The target is the FAD-binding FR-type domain of NADH-cytochrome b5 reductase 2 from Saccharomyces cerevisiae.

Target sequence: DKWIDLPISKIEEESHDTRRFTFKLPTEDSEMGLVLASALFAKFVTPKGSNVVRPYTPVSDLSQKGHFQLVVKHYEGGKMTSHLFGLKPNDTVSFKGPIMKWKWQ

Starting minibinder: SELFYEVLEIVLEEIAPGVTPKQRRFLVRGTRKLVRIELELDGVPAGAAELYEFIEDIVRAWLFIFELLSQ

This is the structural model for those sequences.
Amino acid sequence: DKWIDLPISKIEEESHDTRRFTFKLPTEDSEMGLVLASALFAKFVTPKGSNVVRPYTPVSDLSQKGHFQLVVKHYEGGKMTSHLFGLKPNDTVSFKGPIMKWKWQ
Amino acid sequence: SELFYEVLEIVLEEIAPGVTPKQRRFLVRGTRKLVRIELELDGVPAGAAELYEFIEDIVRAWLFIFELLSQ
């Protein structure tokens, strides 16, 4: 229900345009894995003060207790993905969620 | 609001022509929700070209989620 700032603990290259970001949850006992097949919303504020909000889904099979991972593909002109690709470990990103679930049939 | 749907239709035709009707309905609902959130925070771009880029960026994020889920 609130935006929570979470730090990046690890960044791994998956390919030339795809990175795996590991984020630290507020406590080791946080249950991010219970929200698979749902979206988190990530947010950052541009230098001009505008908010940019985009959806991501956690990758549960690779999550450690107290962490979650996002796989992010960079698109030229993509505001959030370009922002994320400029970050380093210990930088923070604001998250809200889980917000939407989907059902595949 | 009509401009939003007109631009969204164009974006979907350009970058998501192969999605199923169920996926398409999810894209519309999910993109509208994110636009509403940004509107609540600081508003959406007024011009059609800026709106196109904004909507395109959001739709691409959803499409990547679909790609991950299909694996």

All structures and binding effects here come from a model's predictions of the interface, and none is measured.

## Mutant 1

Q: The starting design is our first parent sequence, the one to beat. What does W62Y do in its third helix?

A: Predicted binding is far weaker. Binder W62 nestles against target A39, F41, P55, M100 and W102. With tyrosine, the model finds no reliable binding arrangement, perhaps because the smaller, more polar ring covers this hydrophobic patch poorly.

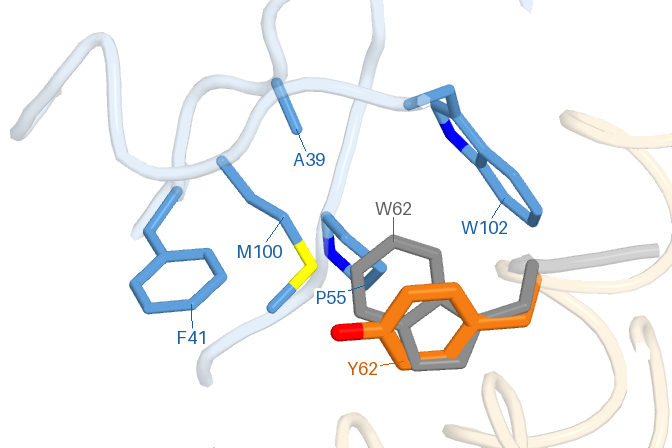
W62Y, with the old side chain gray, the new one orange, and target A39, F41, P55, M100 and W102 blue. Only one of the repeated predictions is pictured each time, with dashes for its possible hydrogen bonds; the text counts only contacts that most of the models share.

## Mutant 2

Q: What about E38Q+W62Y, which adds a mutation in helix 2?

A: Computed binding again drops steeply, and placement is uncertain. Binder E38 normally hydrogen-bonds to the target's V53 backbone and forms a salt bridge with its R54. Glutamine lacks that charge, though W62Y alone already causes a large loss.

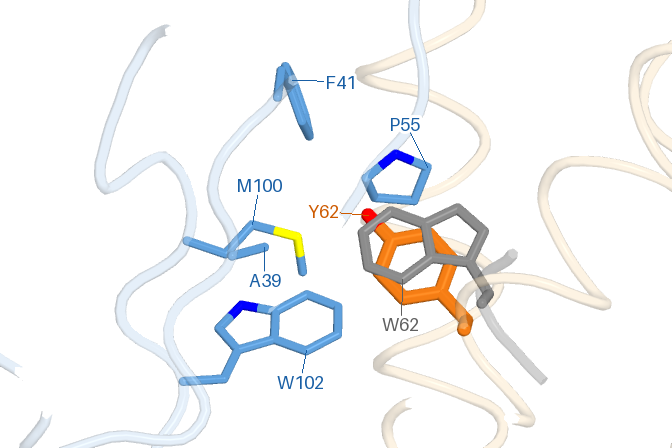
W62Y in the double mutant, beside target A39, F41, P55, M100 and W102.

## Mutant 3

Q: How does E38L+D57Q, spanning helices 2 and 3, fare?

A: It is predicted to be deleterious. Both original acids pair with target R54, whereas neither replacement keeps a consistent contact, and the binder sits differently. Those charges may help orient it.

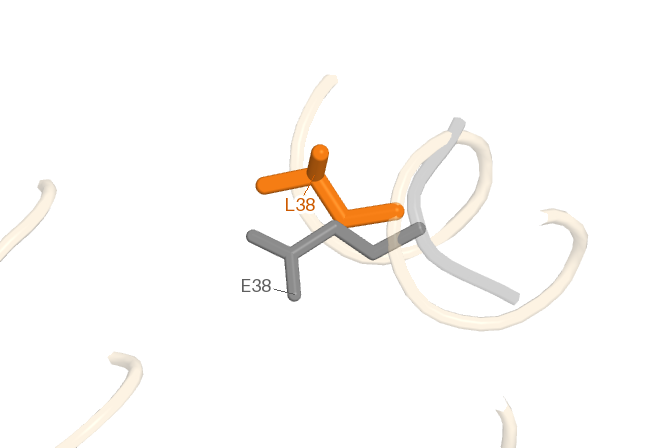
E38L, with the old binder overlaid on the new pose and no target residue near enough to draw.

## Mutant 4

Q: What happens when R29A+R60W replaces two binder arginines?

A: Computed binding goes down sharply. R29 in helix 2 only grazes target M100, while R60 in helix 3 rests against target Y75. The mutant cannot be placed reliably, and neither mutation can be singled out.

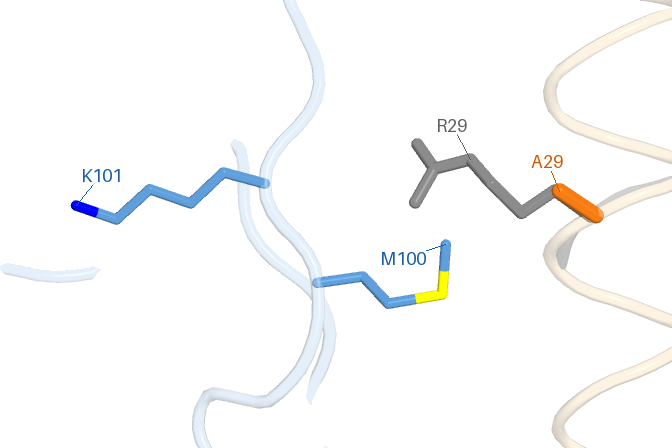
R29A overlaid on the parent's pose, near target M100 and K101.

## Mutant 5

Q: Does L68Q, near the end of helix 3, make a difference?

A: It is predicted to be neutral, so the parent sequence stays. Leucine brushes target T57 and V71, and glutamine brushes these plus V59. Such light contact may explain why a polar side chain is tolerated.

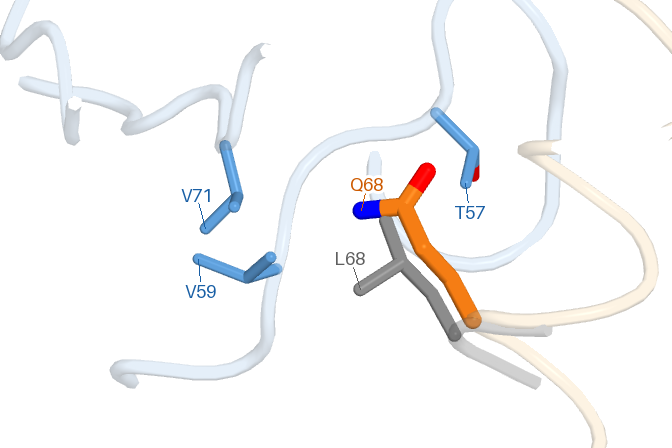
L68Q beside target T57, V59 and V71.

## Mutant 6

Q: What does R60I do on its own?

A: Predicted binding is much weaker, with no dependable docking. Short, branched isoleucine probably cannot lie along target Y75 as arginine does. The earlier tryptophan here also lacked arginine's flexibility and charge.

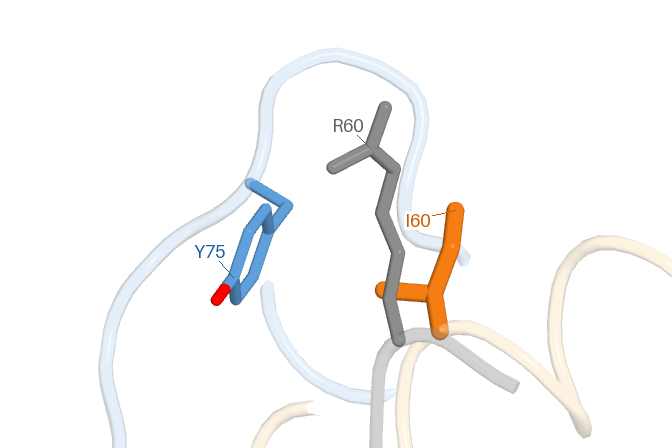
R60I next to target Y75.

## Mutant 7

Q: How does the binder respond to K33I+I65H?

A: The pair is predicted to be strongly deleterious. K33 in helix 2 lies against target F41, I99 and M100, and I65 in helix 3 sits among target P55, Y56, T57 and W102. No convincing complex emerges. Polar histidine may suit that largely hydrophobic site poorly, but K33I could also contribute.

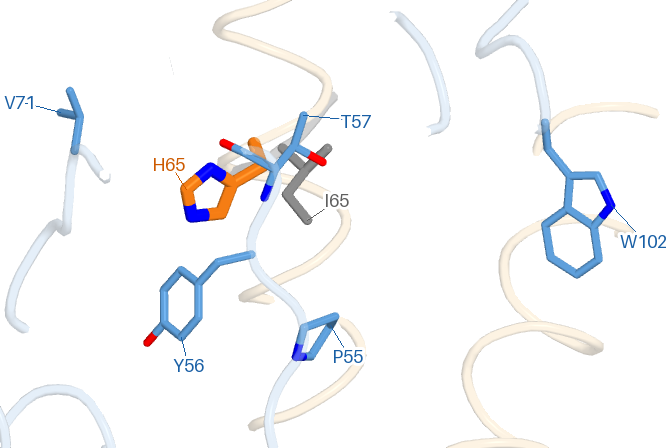
I65H among target P55, Y56, T57, V71 and W102.

## Mutant 8

Q: I37Y+L69G enlarges one side chain and removes another. What follows?

A: Computed binding falls a long way. I37 in helix 2 meets target F41, and L69 in helix 3 meets target W102 and W104. Tyrosine might crowd its site while glycine sacrifices packing, though the mutant's position is too uncertain to tell.

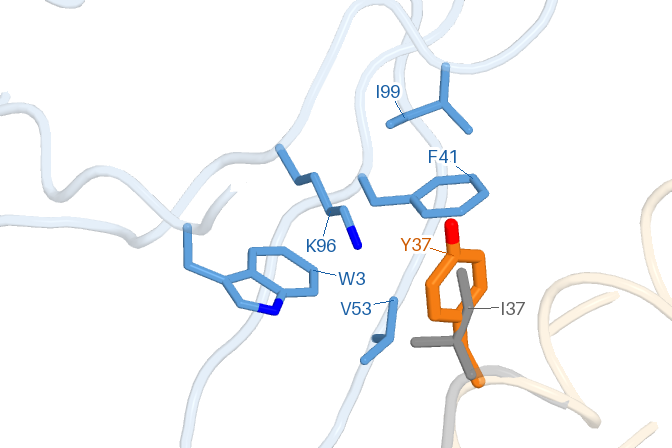
I37Y with target W3, F41, V53, K96 and I99.

## Mutant 9

Q: What is the effect of D57G+F64L, both in helix 3?

A: Predicted binding is weaker, and the docking is unresolved. Glycine gives up the salt bridge to target R54, while leucine replaces a ring that leans on target V71 and K73. Either could matter.

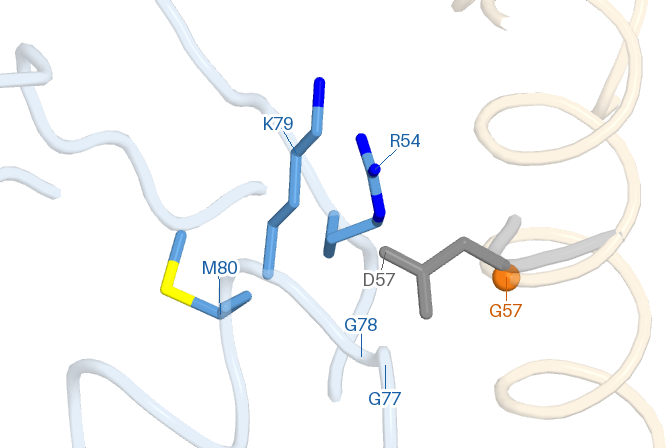
D57G overlaid on the parent's pose, with target R54, G77, G78, K79 and M80.

## Mutant 10

Q: And the single mutation D57A?

A: Computed binding goes down. Alanine cannot pair with target R54 as aspartate does, but without a trustworthy model of the complex, it is unclear whether lost charge is the cause.

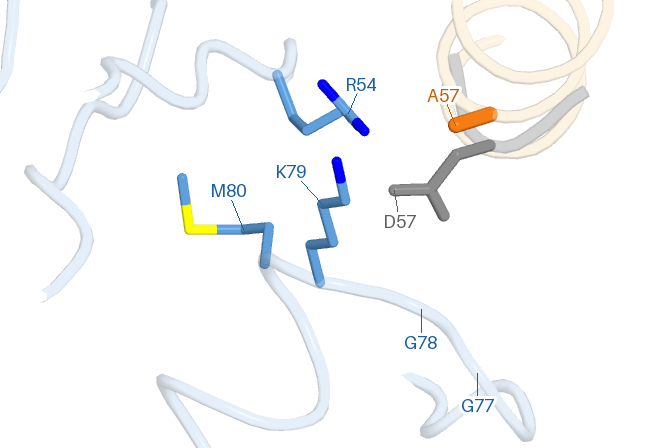
D57A near target R54, G77, G78, K79 and M80.

## Mutant 11

Q: What if K22L+D42M makes both ends of helix 2 more hydrophobic?

A: Predicted binding becomes far weaker, with no clear placement. Binder K22 only skims target K103, W104 and Q105, but D42 touches target S50 and hydrogen-bonds to the target's N51 backbone. Methionine's side chain cannot make an equivalent bond, a plausible part of the loss.

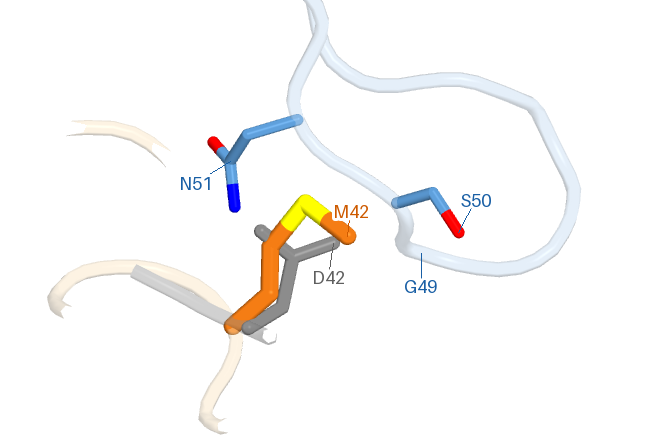
D42M beside target G49, S50 and N51.

## Mutant 12

Q: Where does Q23V+K33G, also in helix 2, land?

A: It is predicted to be highly deleterious. Binder Q23 contacts target W104, and K33 covers target F41, I99 and M100. The model cannot settle on a complex, possibly because shorter side chains lose packing and glycine loosens the helix.

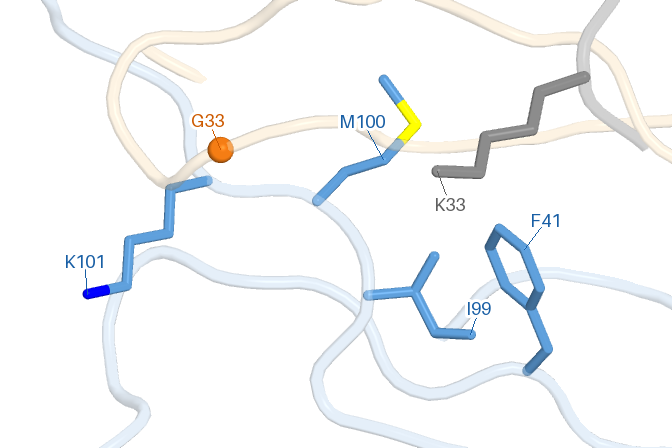
K33G overlaid on the parent's pose, with target F41, I99, M100 and K101.

## Mutant 13

Q: What comes of replacing two binder aspartates with D42N+D57G?

A: Predicted binding is stronger, and this becomes the parent sequence. N42 keeps the hydrogen bond to target N51's backbone and adds one to its side chain, plausibly because an amide can donate as well as accept. G57 trades the salt bridge with target R54 for a hydrogen bond from its own backbone. Elsewhere, binder F66 loses contact with target W104. D57G also appeared in a losing pair, which points toward D42N, but neither is tested alone.

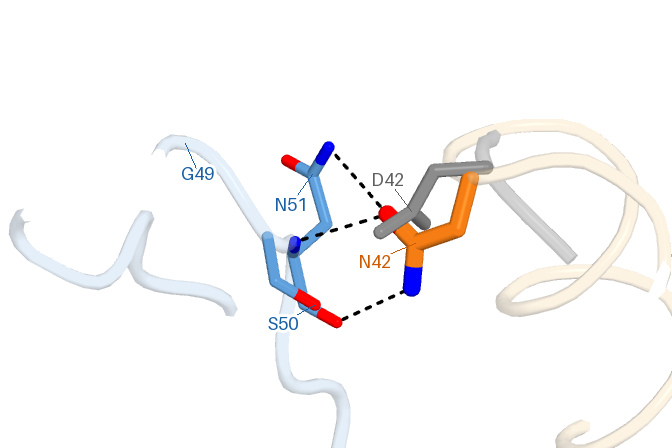
D42N beside target G49, S50 and N51.

## Mutant 14

Q: How does V44R, in the loop after helix 2, compare?

A: Computed binding goes up, and R44 joins the parent sequence. Valine has no lasting contact, whereas the longer arginine just reaches target S50. A polar residue may suit this edge, although so faint a contact hardly explains the gain.

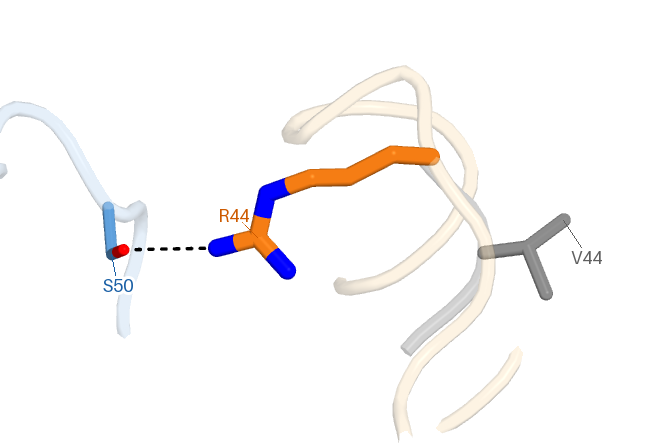
V44R near target S50.

## Mutant 15

Q: What do the conservative swaps R29K+W62F bring?

A: They are predicted to be deleterious and are dropped. Neither residue at binder position 29 engages the target steadily. F62 keeps tryptophan's contacts with target P55 and W102 but loses A39, while binder I37 and A61 lose target V53 and R54, respectively. As with tyrosine, a smaller ring seems to underfill the site.

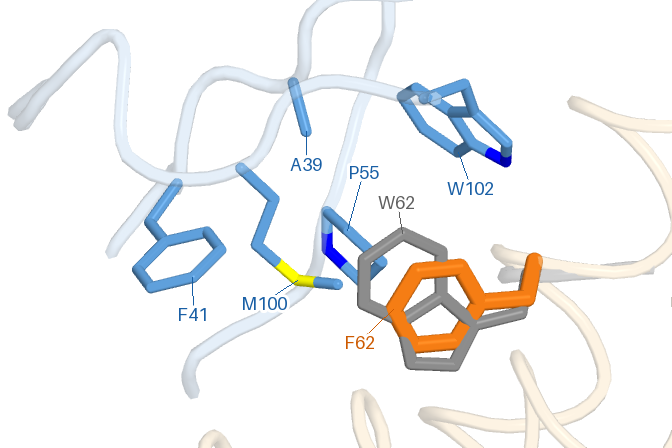
W62F with target A39, F41, P55, M100 and W102.

## Mutant 16

Q: What happens when L34V+F54I trims side chains in helices 2 and 3?

A: The pair is predicted to be beneficial and is carried forward. V34 still meets target F41 and V53, and I54 still grazes target R54. Binder E38 gains contact with target N51, and L41 with target W3, while A61 loses target R54. Smaller side chains may let the helices settle differently, but the credit cannot be divided.

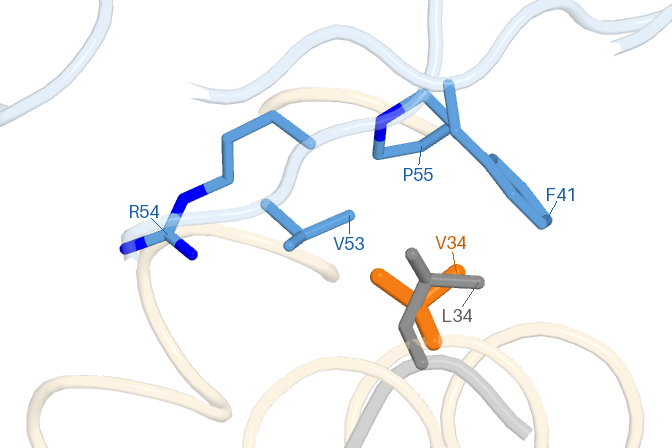
L34V among target F41, V53, R54 and P55.

## Mutant 17

Q: How does K33Y+E38D in helix 2 turn out?

A: Computed binding plunges, leaving no credible docking, so the parent sequence stands. Binder K33 by now has no stable contact, whereas E38 holds target R54 and the V53 backbone. Aspartate keeps the charge but may be too short to reach both. The tyrosine could also interfere.

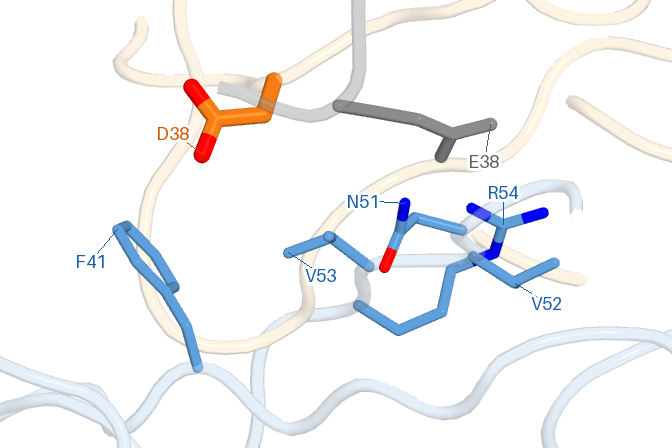
E38D overlaid on the parent's pose, with target F41, N51, V52, V53 and R54.

## What this target wants

The best design carries L34V+D42N+V44R+F54I+D57G. Its interface is confidently modelled, and its predicted binding is far stronger than the starting design's.

Final sequence: SELFYEVLEIVLEEIAPGVTPKQRRFLVRGTRKVVRIELELNGRPAGAAELYEIIEGIVRAWLFIFELLSQ

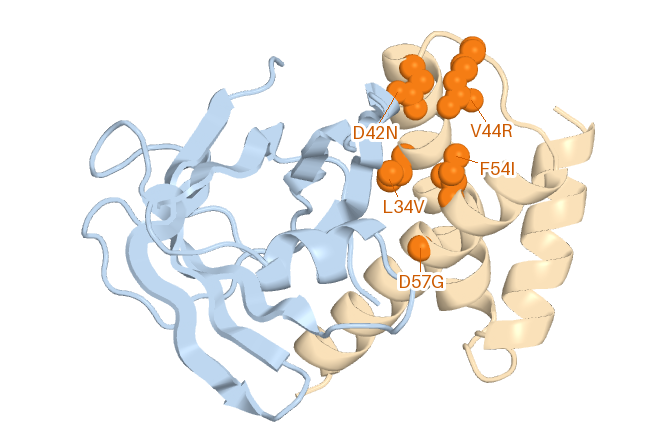
The final complex, with the target pale blue, the binder pale orange and side chains that differ from the start as orange spheres.

The predictions favor a hydrophobic face on binder helix 3. W62 and I65 cover target P55 and W102, F64 meets target V71 through K73, and L69 meets target W102 and W104. Alongside them, arginine at binder position 60 suits target Y75.

On helix 2, they favor aliphatic V34 and I37 against target F41 and V53, followed by polar anchors. Glutamate at 38 reaches target R54 and the V53 backbone, and asparagine at 42 bonds to target N51. In the final model, binder R44 also hydrogen-bonds to target S50, and binder E53 pairs with target K79.

The predictions most directly disfavor tyrosine at binder position 62, isoleucine at 60 and alanine at 57, although glycine works at 57 alongside N42. Evidence from paired mutations also cautions against changing E38's length or charge, making position 42 hydrophobic, or disturbing the aliphatic side chains at 37, 65 and 69.